Our target is the transcriptional activator HlyU from Reinekea: MFGWFKKASAKPEKKDWEDYQGFRVCATPIAEGGQYRVSGIIEKGEGEDKQQHTFVRADLIAGKDEAKQFTVMKAKLMIDQLGDRVFKS

Our starting binder is a nanobody, numbered sequentially rather than by an antibody scheme: EVQLVESGGGQVETGGSLRLSCQASGSTSGIQFMAWFRQRPGKEREFVATIFFELNFPTYGSSVKGRFTISRDNAKSTVYLQMNSLKPEDTAVYYCYARKGGRDSWGQGTQVTVSS

Folding the sequences together gives this model.
Amino acid sequence: MFGWFKKASAKPEKKDWEDYQGFRVCATPIAEGGQYRVSGIIEKGEGEDKQQHTFVRADLIAGKDEAKQFTVMKAKLMIDQLGDRVFKS
Amino acid sequence: EVQLVESGGGQVETGGSLRLSCQASGSTSGIQFMAWFRQRPGKEREFVATIFFELNFPTYGSSVKGRFTISRDNAKSTVYLQMNSLKPEDTAVYYCYARKGGRDSWGQGTQVTVSS
């Protein structure tokens, strides 16, 4: 999966997807005042069958890589608890 | 491979304190963070606290912030959870977690019971 970027004035950022139990998870932390808000994407399927859930949490973490690692852990927990129901919001 | 063993669980009265330990063993070099989760009776497993190894930076779940403290031994193989001002709703199985190289490791859990 790839985030979209507009025009050359924007700096592209590559999304790192991690496979987990038939899902894909990607951390997309949001920079906020020198910290990073936990934010991520959970996907399953391809083409017309693709399902996606985006989540944002209250957690703020000082490091970007740490926010990414924490976000992936939270996404996996959601998958463990909900399975496909994660896409029902 | 990382193996995690929790200890320090038990029974305590409301307002009391407990200290949990989680010892990591095996291939522990490269652990990115360790964390505590808990599963209360009839509830889903929930985040309690984490400490990031490179930043030495803790983060807490809202229900335990100000009461619980996660810390790490300088040897980098053991993390602790100091639990103060315990309440009956803190009764749960507490699980240790570690993340290394995209892999997740879980302990078997230790029971904490807070009596009213």

Every structure here, and every verdict on whether a change helps, hurts or preserves binding, is computed rather than measured.

Applied to this binder, phenylalanine 33 to isoleucine is predicted to be beneficial for binding. In CDR1, the phenylalanine ring lies against the target's Gln69, Phe70 and Met73, whereas isoleucine keeps only Gln69. Lost contacts don't explain a gain, though a smaller side chain may let the loop settle more comfortably against the target helix. This design becomes the parent sequence, on which we build.

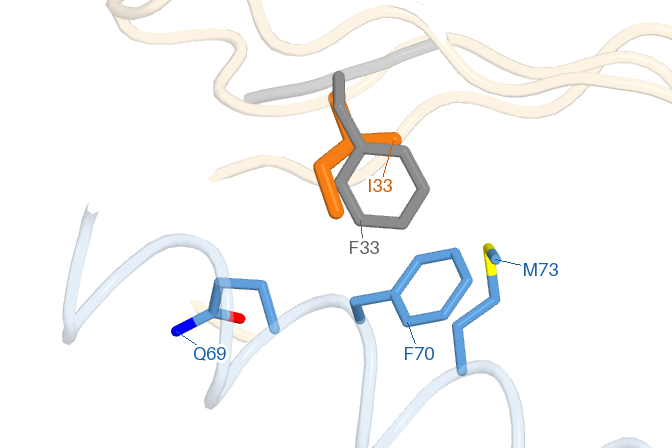
Phenylalanine 33 to isoleucine, with the old side chain gray, the new one orange, and target Gln69, Phe70 and Met73 blue. Dashes in these pictures mark polar contacts in a single prediction; the text follows the consensus of the predictions, so the two can differ.

Next come glutamine 32 to glutamate, arginine 99 to tyrosine and glycine 102 to arginine, and predicted affinity is severely compromised. In the parent sequence, Gln32 hydrogen-bonds to target Asp65, Arg99 in CDR3 forms a salt bridge with target Glu18, and Gly102 only grazes that glutamate. The variant has no reliable bound structure. Glutamate might repel Asp65, and tyrosine cannot make the salt bridge, but we can't divide the blame among three substitutions.

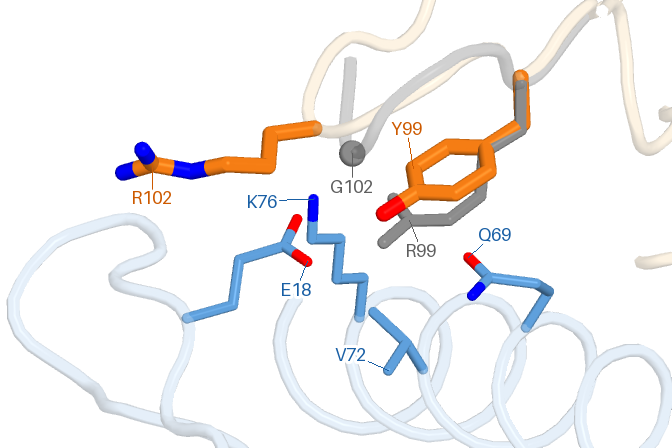
Arginine 99 to tyrosine and glycine 102 to arginine, overlaid on the parent pose near target Glu18, Gln69 and Lys76.

Changing phenylalanine 52 to histidine, leucine 55 to histidine and threonine 59 to glycine renders the binder far less potent in the prediction. These CDR2 residues together cover the target's Ile61, Ala62, Glu66 and Phe70, and the new design cannot be placed with confidence. Polar histidines may suit this largely hydrophobic patch poorly, while glycine offers no side chain to pack.

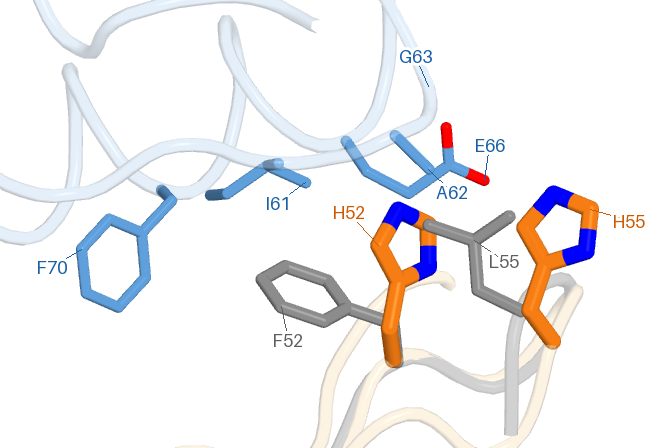
Phenylalanine 52 and leucine 55 to histidine, overlaid on the parent pose near target Ile61, Ala62, Glu66 and Phe70.

With isoleucine 33 to histidine, leucine 55 to phenylalanine and tyrosine 97 to serine, modelled binding worsens sharply. The original side chains touch different parts of the target: Ile33 meets Gln69, Leu55 meets Ala62 and Glu66, and Tyr97 meets Met73. No convincing complex emerges, and added polarity, added bulk or lost packing could each be responsible.

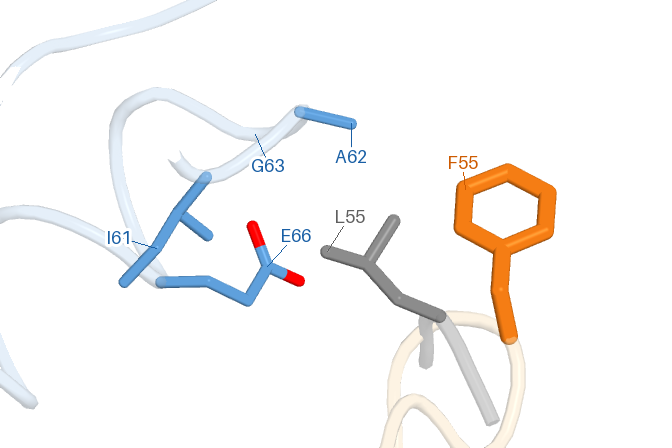
Leucine 55 to phenylalanine, overlaid on the parent pose near target Ile61, Ala62 and Glu66.

Applied together, glutamine 32 to lysine, phenylalanine 52 to leucine and aspartate 104 to glutamine are predicted to be highly detrimental. The binder's Asp104 sits near the like-charged target Glu18, but it also forms a salt bridge with target Lys76, so neutralizing it may cost more than it saves. The other substitutions alter the partners of target Asp65, Ile61 and Phe70, and without a dependable pose the cause stays open.

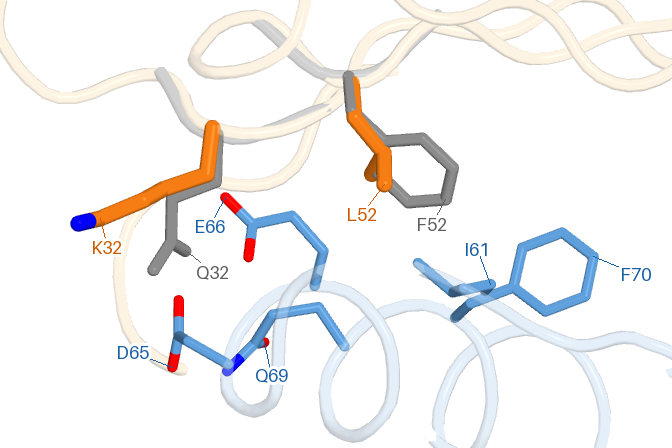
Phenylalanine 52 to leucine and glutamine 32 to lysine, overlaid on the parent pose near target Ile61, Asp65, Gln69 and Phe70.

Now take tyrosine 97 to serine alone: computed affinity is badly compromised. This CDR3 ring rests on target Met73, and with serine the binder finds no clear placement. Aromatic rings pack well against methionine, and serine is probably too short to reach. This substitution alone could therefore account for the setback in the earlier design that contained it.

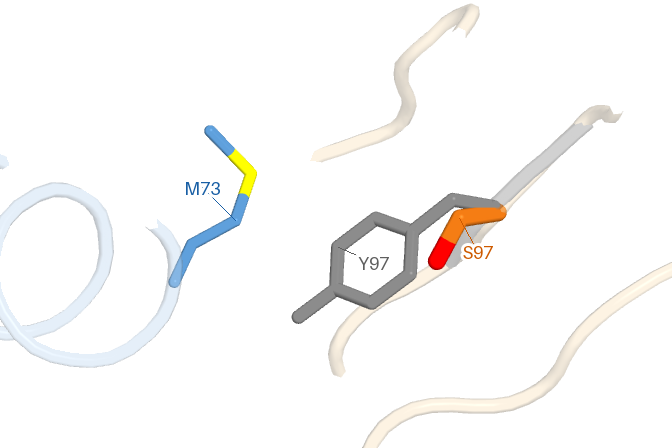
Tyrosine 97 to serine, overlaid on the parent pose beside target Met73.

Tyrosine 97 to glutamate is expected to render the binder much less potent. Again, no trustworthy arrangement replaces the packing on target Met73. Glutamate reaches further than serine but brings a charge to a nonpolar partner, which suggests that this position needs a broad hydrophobic face as well as length.

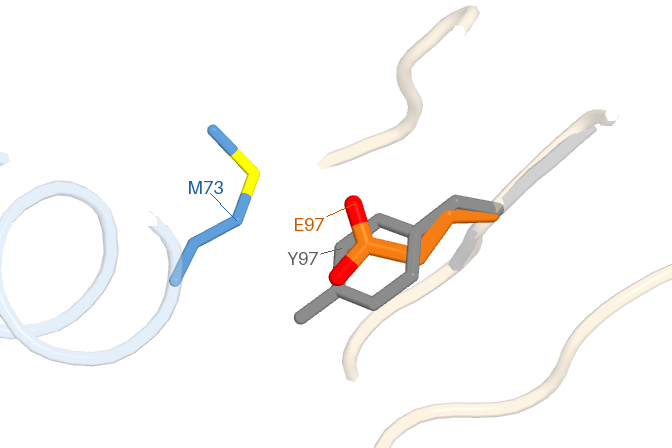
Tyrosine 97 to glutamate, overlaid on the parent pose beside target Met73.

Predicted binding with arginine 99 to serine worsens greatly. Besides pairing with target Glu18, the arginine hydrogen-bonds to target Gln69 and lies against both it and Val72. Serine leaves the binding mode unresolved. It does remove a positive charge close to target Lys76, but arginine's reach and interactions appear to outweigh that repulsion.

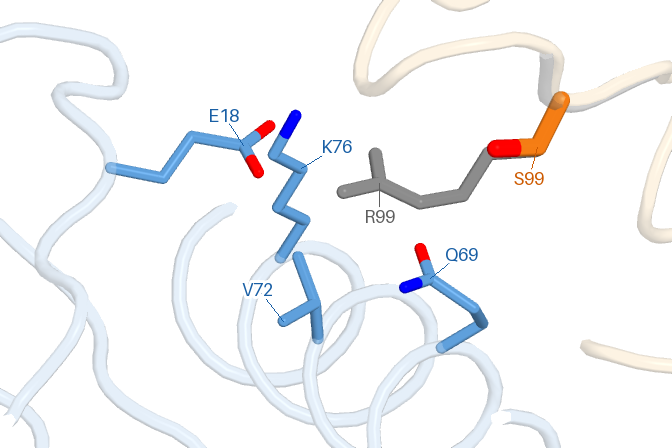
Arginine 99 to serine, overlaid on the parent pose near target Glu18, Gln69, Val72 and Lys76.

Applied to the same parent sequence, phenylalanine 52 to isoleucine, phenylalanine 57 to glutamine and glycine 102 to arginine are predicted to be strongly beneficial. In CDR2, Ile52 keeps target Ile61 and Glu66 while giving up Phe70. Where Phe57 had no stable contact, Gln57 hydrogen-bonds to the backbone of target Leu60 and Ala62 and leans on Ile61. An amide suits exposed loop backbone because it can both donate and accept hydrogen bonds.

In CDR3, Arg102 reaches another target loop, forming a salt bridge with Asp16 and a hydrogen bond to the Trp17 backbone while packing against neighboring Glu18. Elsewhere, the binder's Gln32 and Gly101 gain hydrogen bonds to target Gln69, and its Phe47 leaves target Phe70. Notice that Arg102 also appeared in a design that fared badly, so a combination cannot tell us the worth of each member. All three substitutions enter the parent sequence.

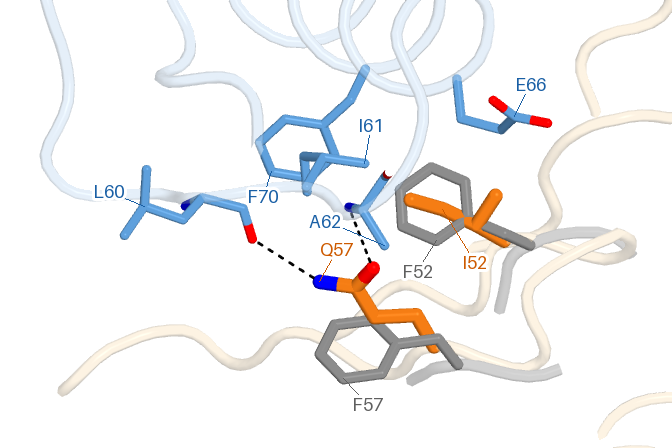
Phenylalanine 52 to isoleucine and phenylalanine 57 to glutamine, with target Leu60, Ile61, Ala62, Glu66 and Phe70.

For threonine 50 to valine, leucine 55 to tryptophan and arginine 102 to asparagine, modelled affinity is heavily compromised. Thr50 in CDR2 touches target Phe70, and valine is similar in size. Tryptophan, however, may crowd target Ala62 and Glu66, and asparagine cannot keep the salt bridge to target Asp16. The complex is too uncertain to separate these possibilities.

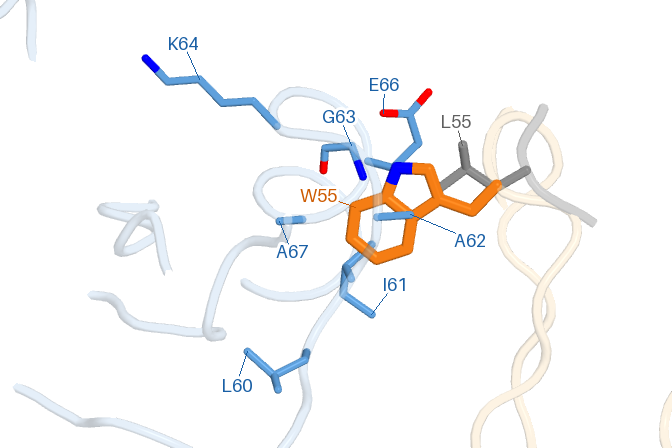
Leucine 55 to tryptophan, overlaid on the parent pose near target Ile61, Ala62, Gly63 and Glu66.

Threonine 59 to methionine, tyrosine 97 to isoleucine and arginine 102 to histidine render the binder far less potent, as computed. Met59 keeps target Phe70 and adds Asp59 and Ile61. But Ile97 scarcely reaches target Met73, and His102 only brushes target Asp16 and Glu18. The binder's Gln32 and Gly101 also lose their hydrogen bonds to target Gln69, and Gln57 comes off target Ile61. The extra packing apparently cannot repay these losses.

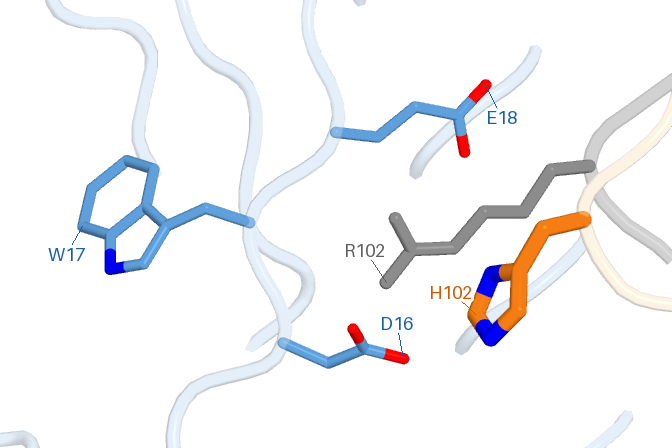
Arginine 102 to histidine, with target Asp16, Trp17 and Glu18.

With isoleucine 33 to asparagine, tyrosine 97 to leucine and arginine 99 to lysine, expected binding worsens steeply. Ile33 now packs against target Gln69 and Phe70, where asparagine would be more polar. Leucine offers target Met73 no ring, and lysine keeps the charge but may not engage target Glu18 and Gln69 at once. We have no credible pose to show which matters most.

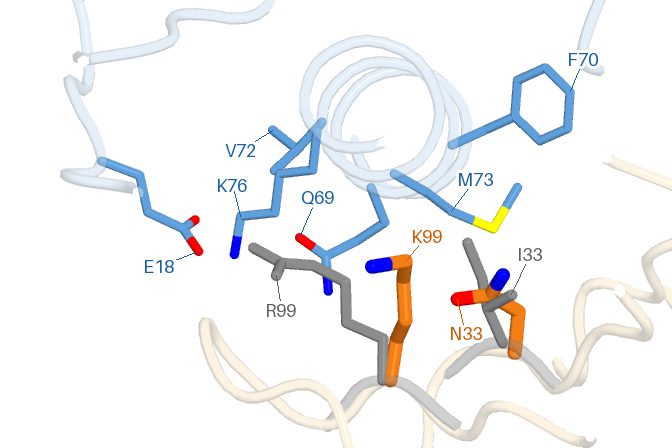
Arginine 99 to lysine and isoleucine 33 to asparagine, overlaid on the parent pose near target Glu18, Gln69 and Phe70.

On its own, arginine 99 to proline is predicted to be very detrimental. The binder's position on the target becomes uncertain. Proline cannot supply the bonds to target Glu18 and Gln69, and it may distort CDR3. Since serine also fared badly here, losing arginine is the simplest shared explanation.

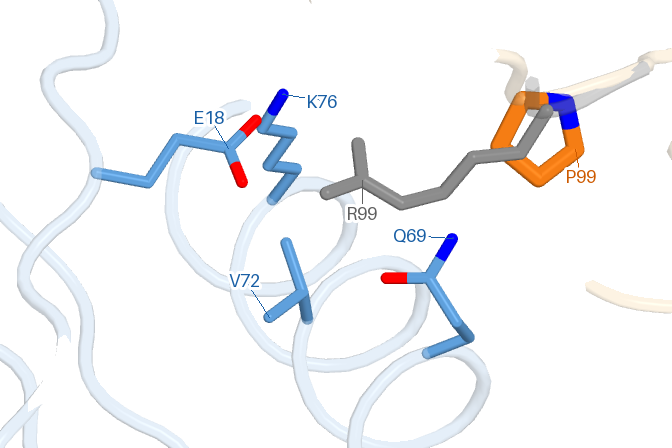
Arginine 99 to proline, overlaid on the parent pose near target Glu18, Gln69, Val72 and Lys76.

Predicted affinity for arginine 102 to tyrosine is greatly compromised. The binder adopts a different pose, in which tyrosine meets the target's Lys11, Pro12 and Ile41 instead of Asp16, Trp17 and Glu18. We can infer that arginine's charge and hydrogen bonding help fix the binder's orientation.

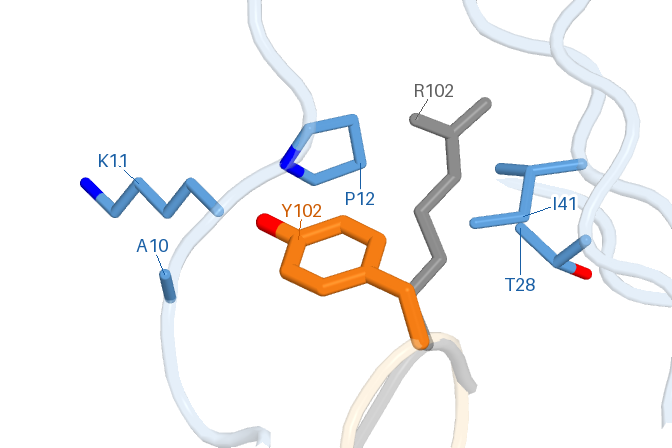
Arginine 102 to tyrosine, with the parent binder overlaid on the new pose near target Lys11, Pro12 and Ile41.

Glycine 101 to tyrosine renders the binder less potent in the model. This CDR3 glycine hydrogen-bonds through its backbone to target Gln69. Tyrosine makes no lasting contact, and the bond from binder Gln32 to Gln69 disappears too. Glycine probably permits a close approach or loop shape that the bulky ring disfavors.

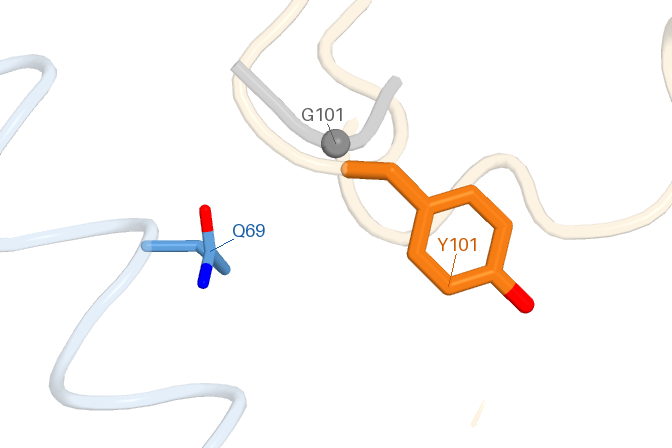
Glycine 101 to tyrosine, with target Gln69.

Computed binding with glutamine 57 to phenylalanine worsens substantially. The ring cannot hydrogen-bond to the backbone of target Leu60 and Ala62, and it loses the packing on Ile61. A new contact between binder Thr50 and target Met73 does not compensate. Because this reverses just one of the three substitutions we adopted together, it isolates Gln57 as an important contributor.

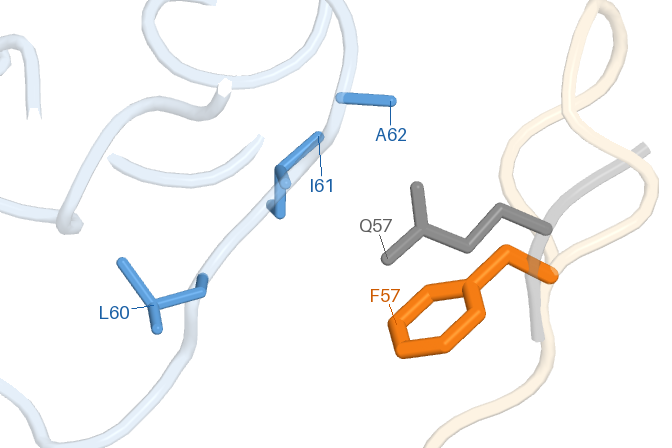
Glutamine 57 to phenylalanine, with target Leu60, Ile61 and Ala62.

Applied jointly, threonine 50 to arginine, glycine 101 to serine and arginine 102 to aspartate are predicted to be severely detrimental. No well-defined complex results. Arginine may be too large beside target Phe70, serine may disturb the backbone bond to target Gln69, and aspartate would face the acidic target Asp16 and Glu18. Each is plausible, but none is tested alone.

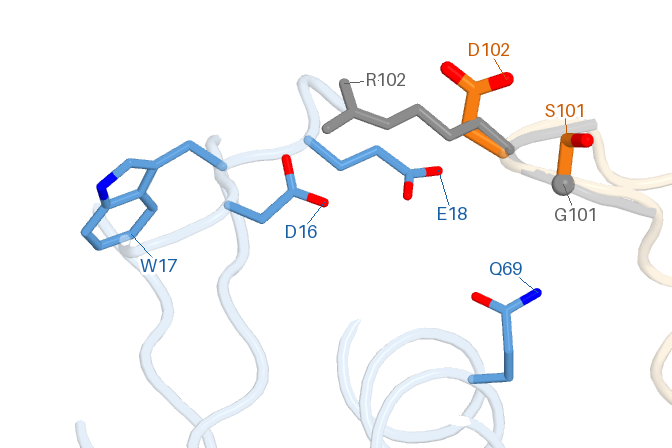
Arginine 102 to aspartate and glycine 101 to serine, overlaid on the parent pose near target Asp16, Trp17, Glu18 and Gln69.

The best design therefore carries phenylalanine 33 to isoleucine, phenylalanine 52 to isoleucine, phenylalanine 57 to glutamine and glycine 102 to arginine. It is predicted to bind far better than the starting nanobody, with a confidently modelled interface.

Here is its sequence: EVQLVESGGGQVETGGSLRLSCQASGSTSGIQIMAWFRQRPGKEREFVATIIFELNQPTYGSSVKGRFTISRDNAKSTVYLQMNSLKPEDTAVYYCYARKGRRDSWGQGTQVTVSS

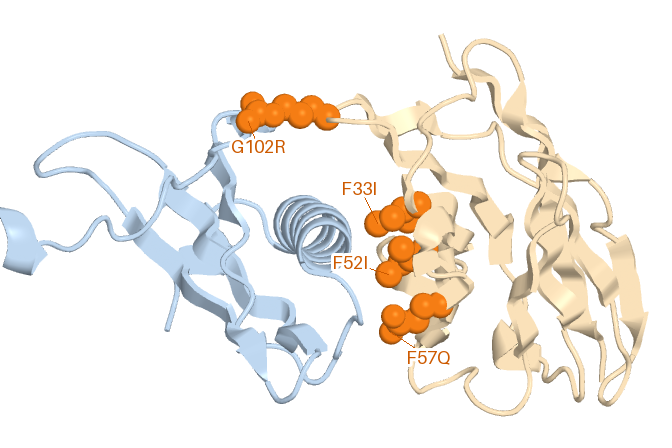
The final complex, with the target pale blue, the binder pale orange, and side chains that differ from the start as orange spheres.

So what does this target want? Along its helix, the predictions favor a binder with an aromatic Tyr97 against Met73, and an Arg99 that links target Gln69 to Glu18. They prefer isoleucine to phenylalanine at binder position 33, and glycine to tyrosine at 101. The framework's Phe37 and Arg45 continue the interface toward target Leu77, Asp80 and Gln81, though neither was varied.

At the flanking loops, they favor polar side chains with specific partners: the binder's Gln57 amide for the backbone of target Leu60 and Ala62, and its long, positive Arg102 for target Asp16 and Trp17. The binder's Ile52 and Leu55 add hydrophobic packing, and its Asp104 pairs with target Lys76, although these positions changed only in combinations.

The predictions argue against small or acidic residues at binder position 97, against giving up either of those CDR3 arginines, and against aromatic rings at 57, 101 or 102, where the parent sequence relies on hydrogen bonds or charge.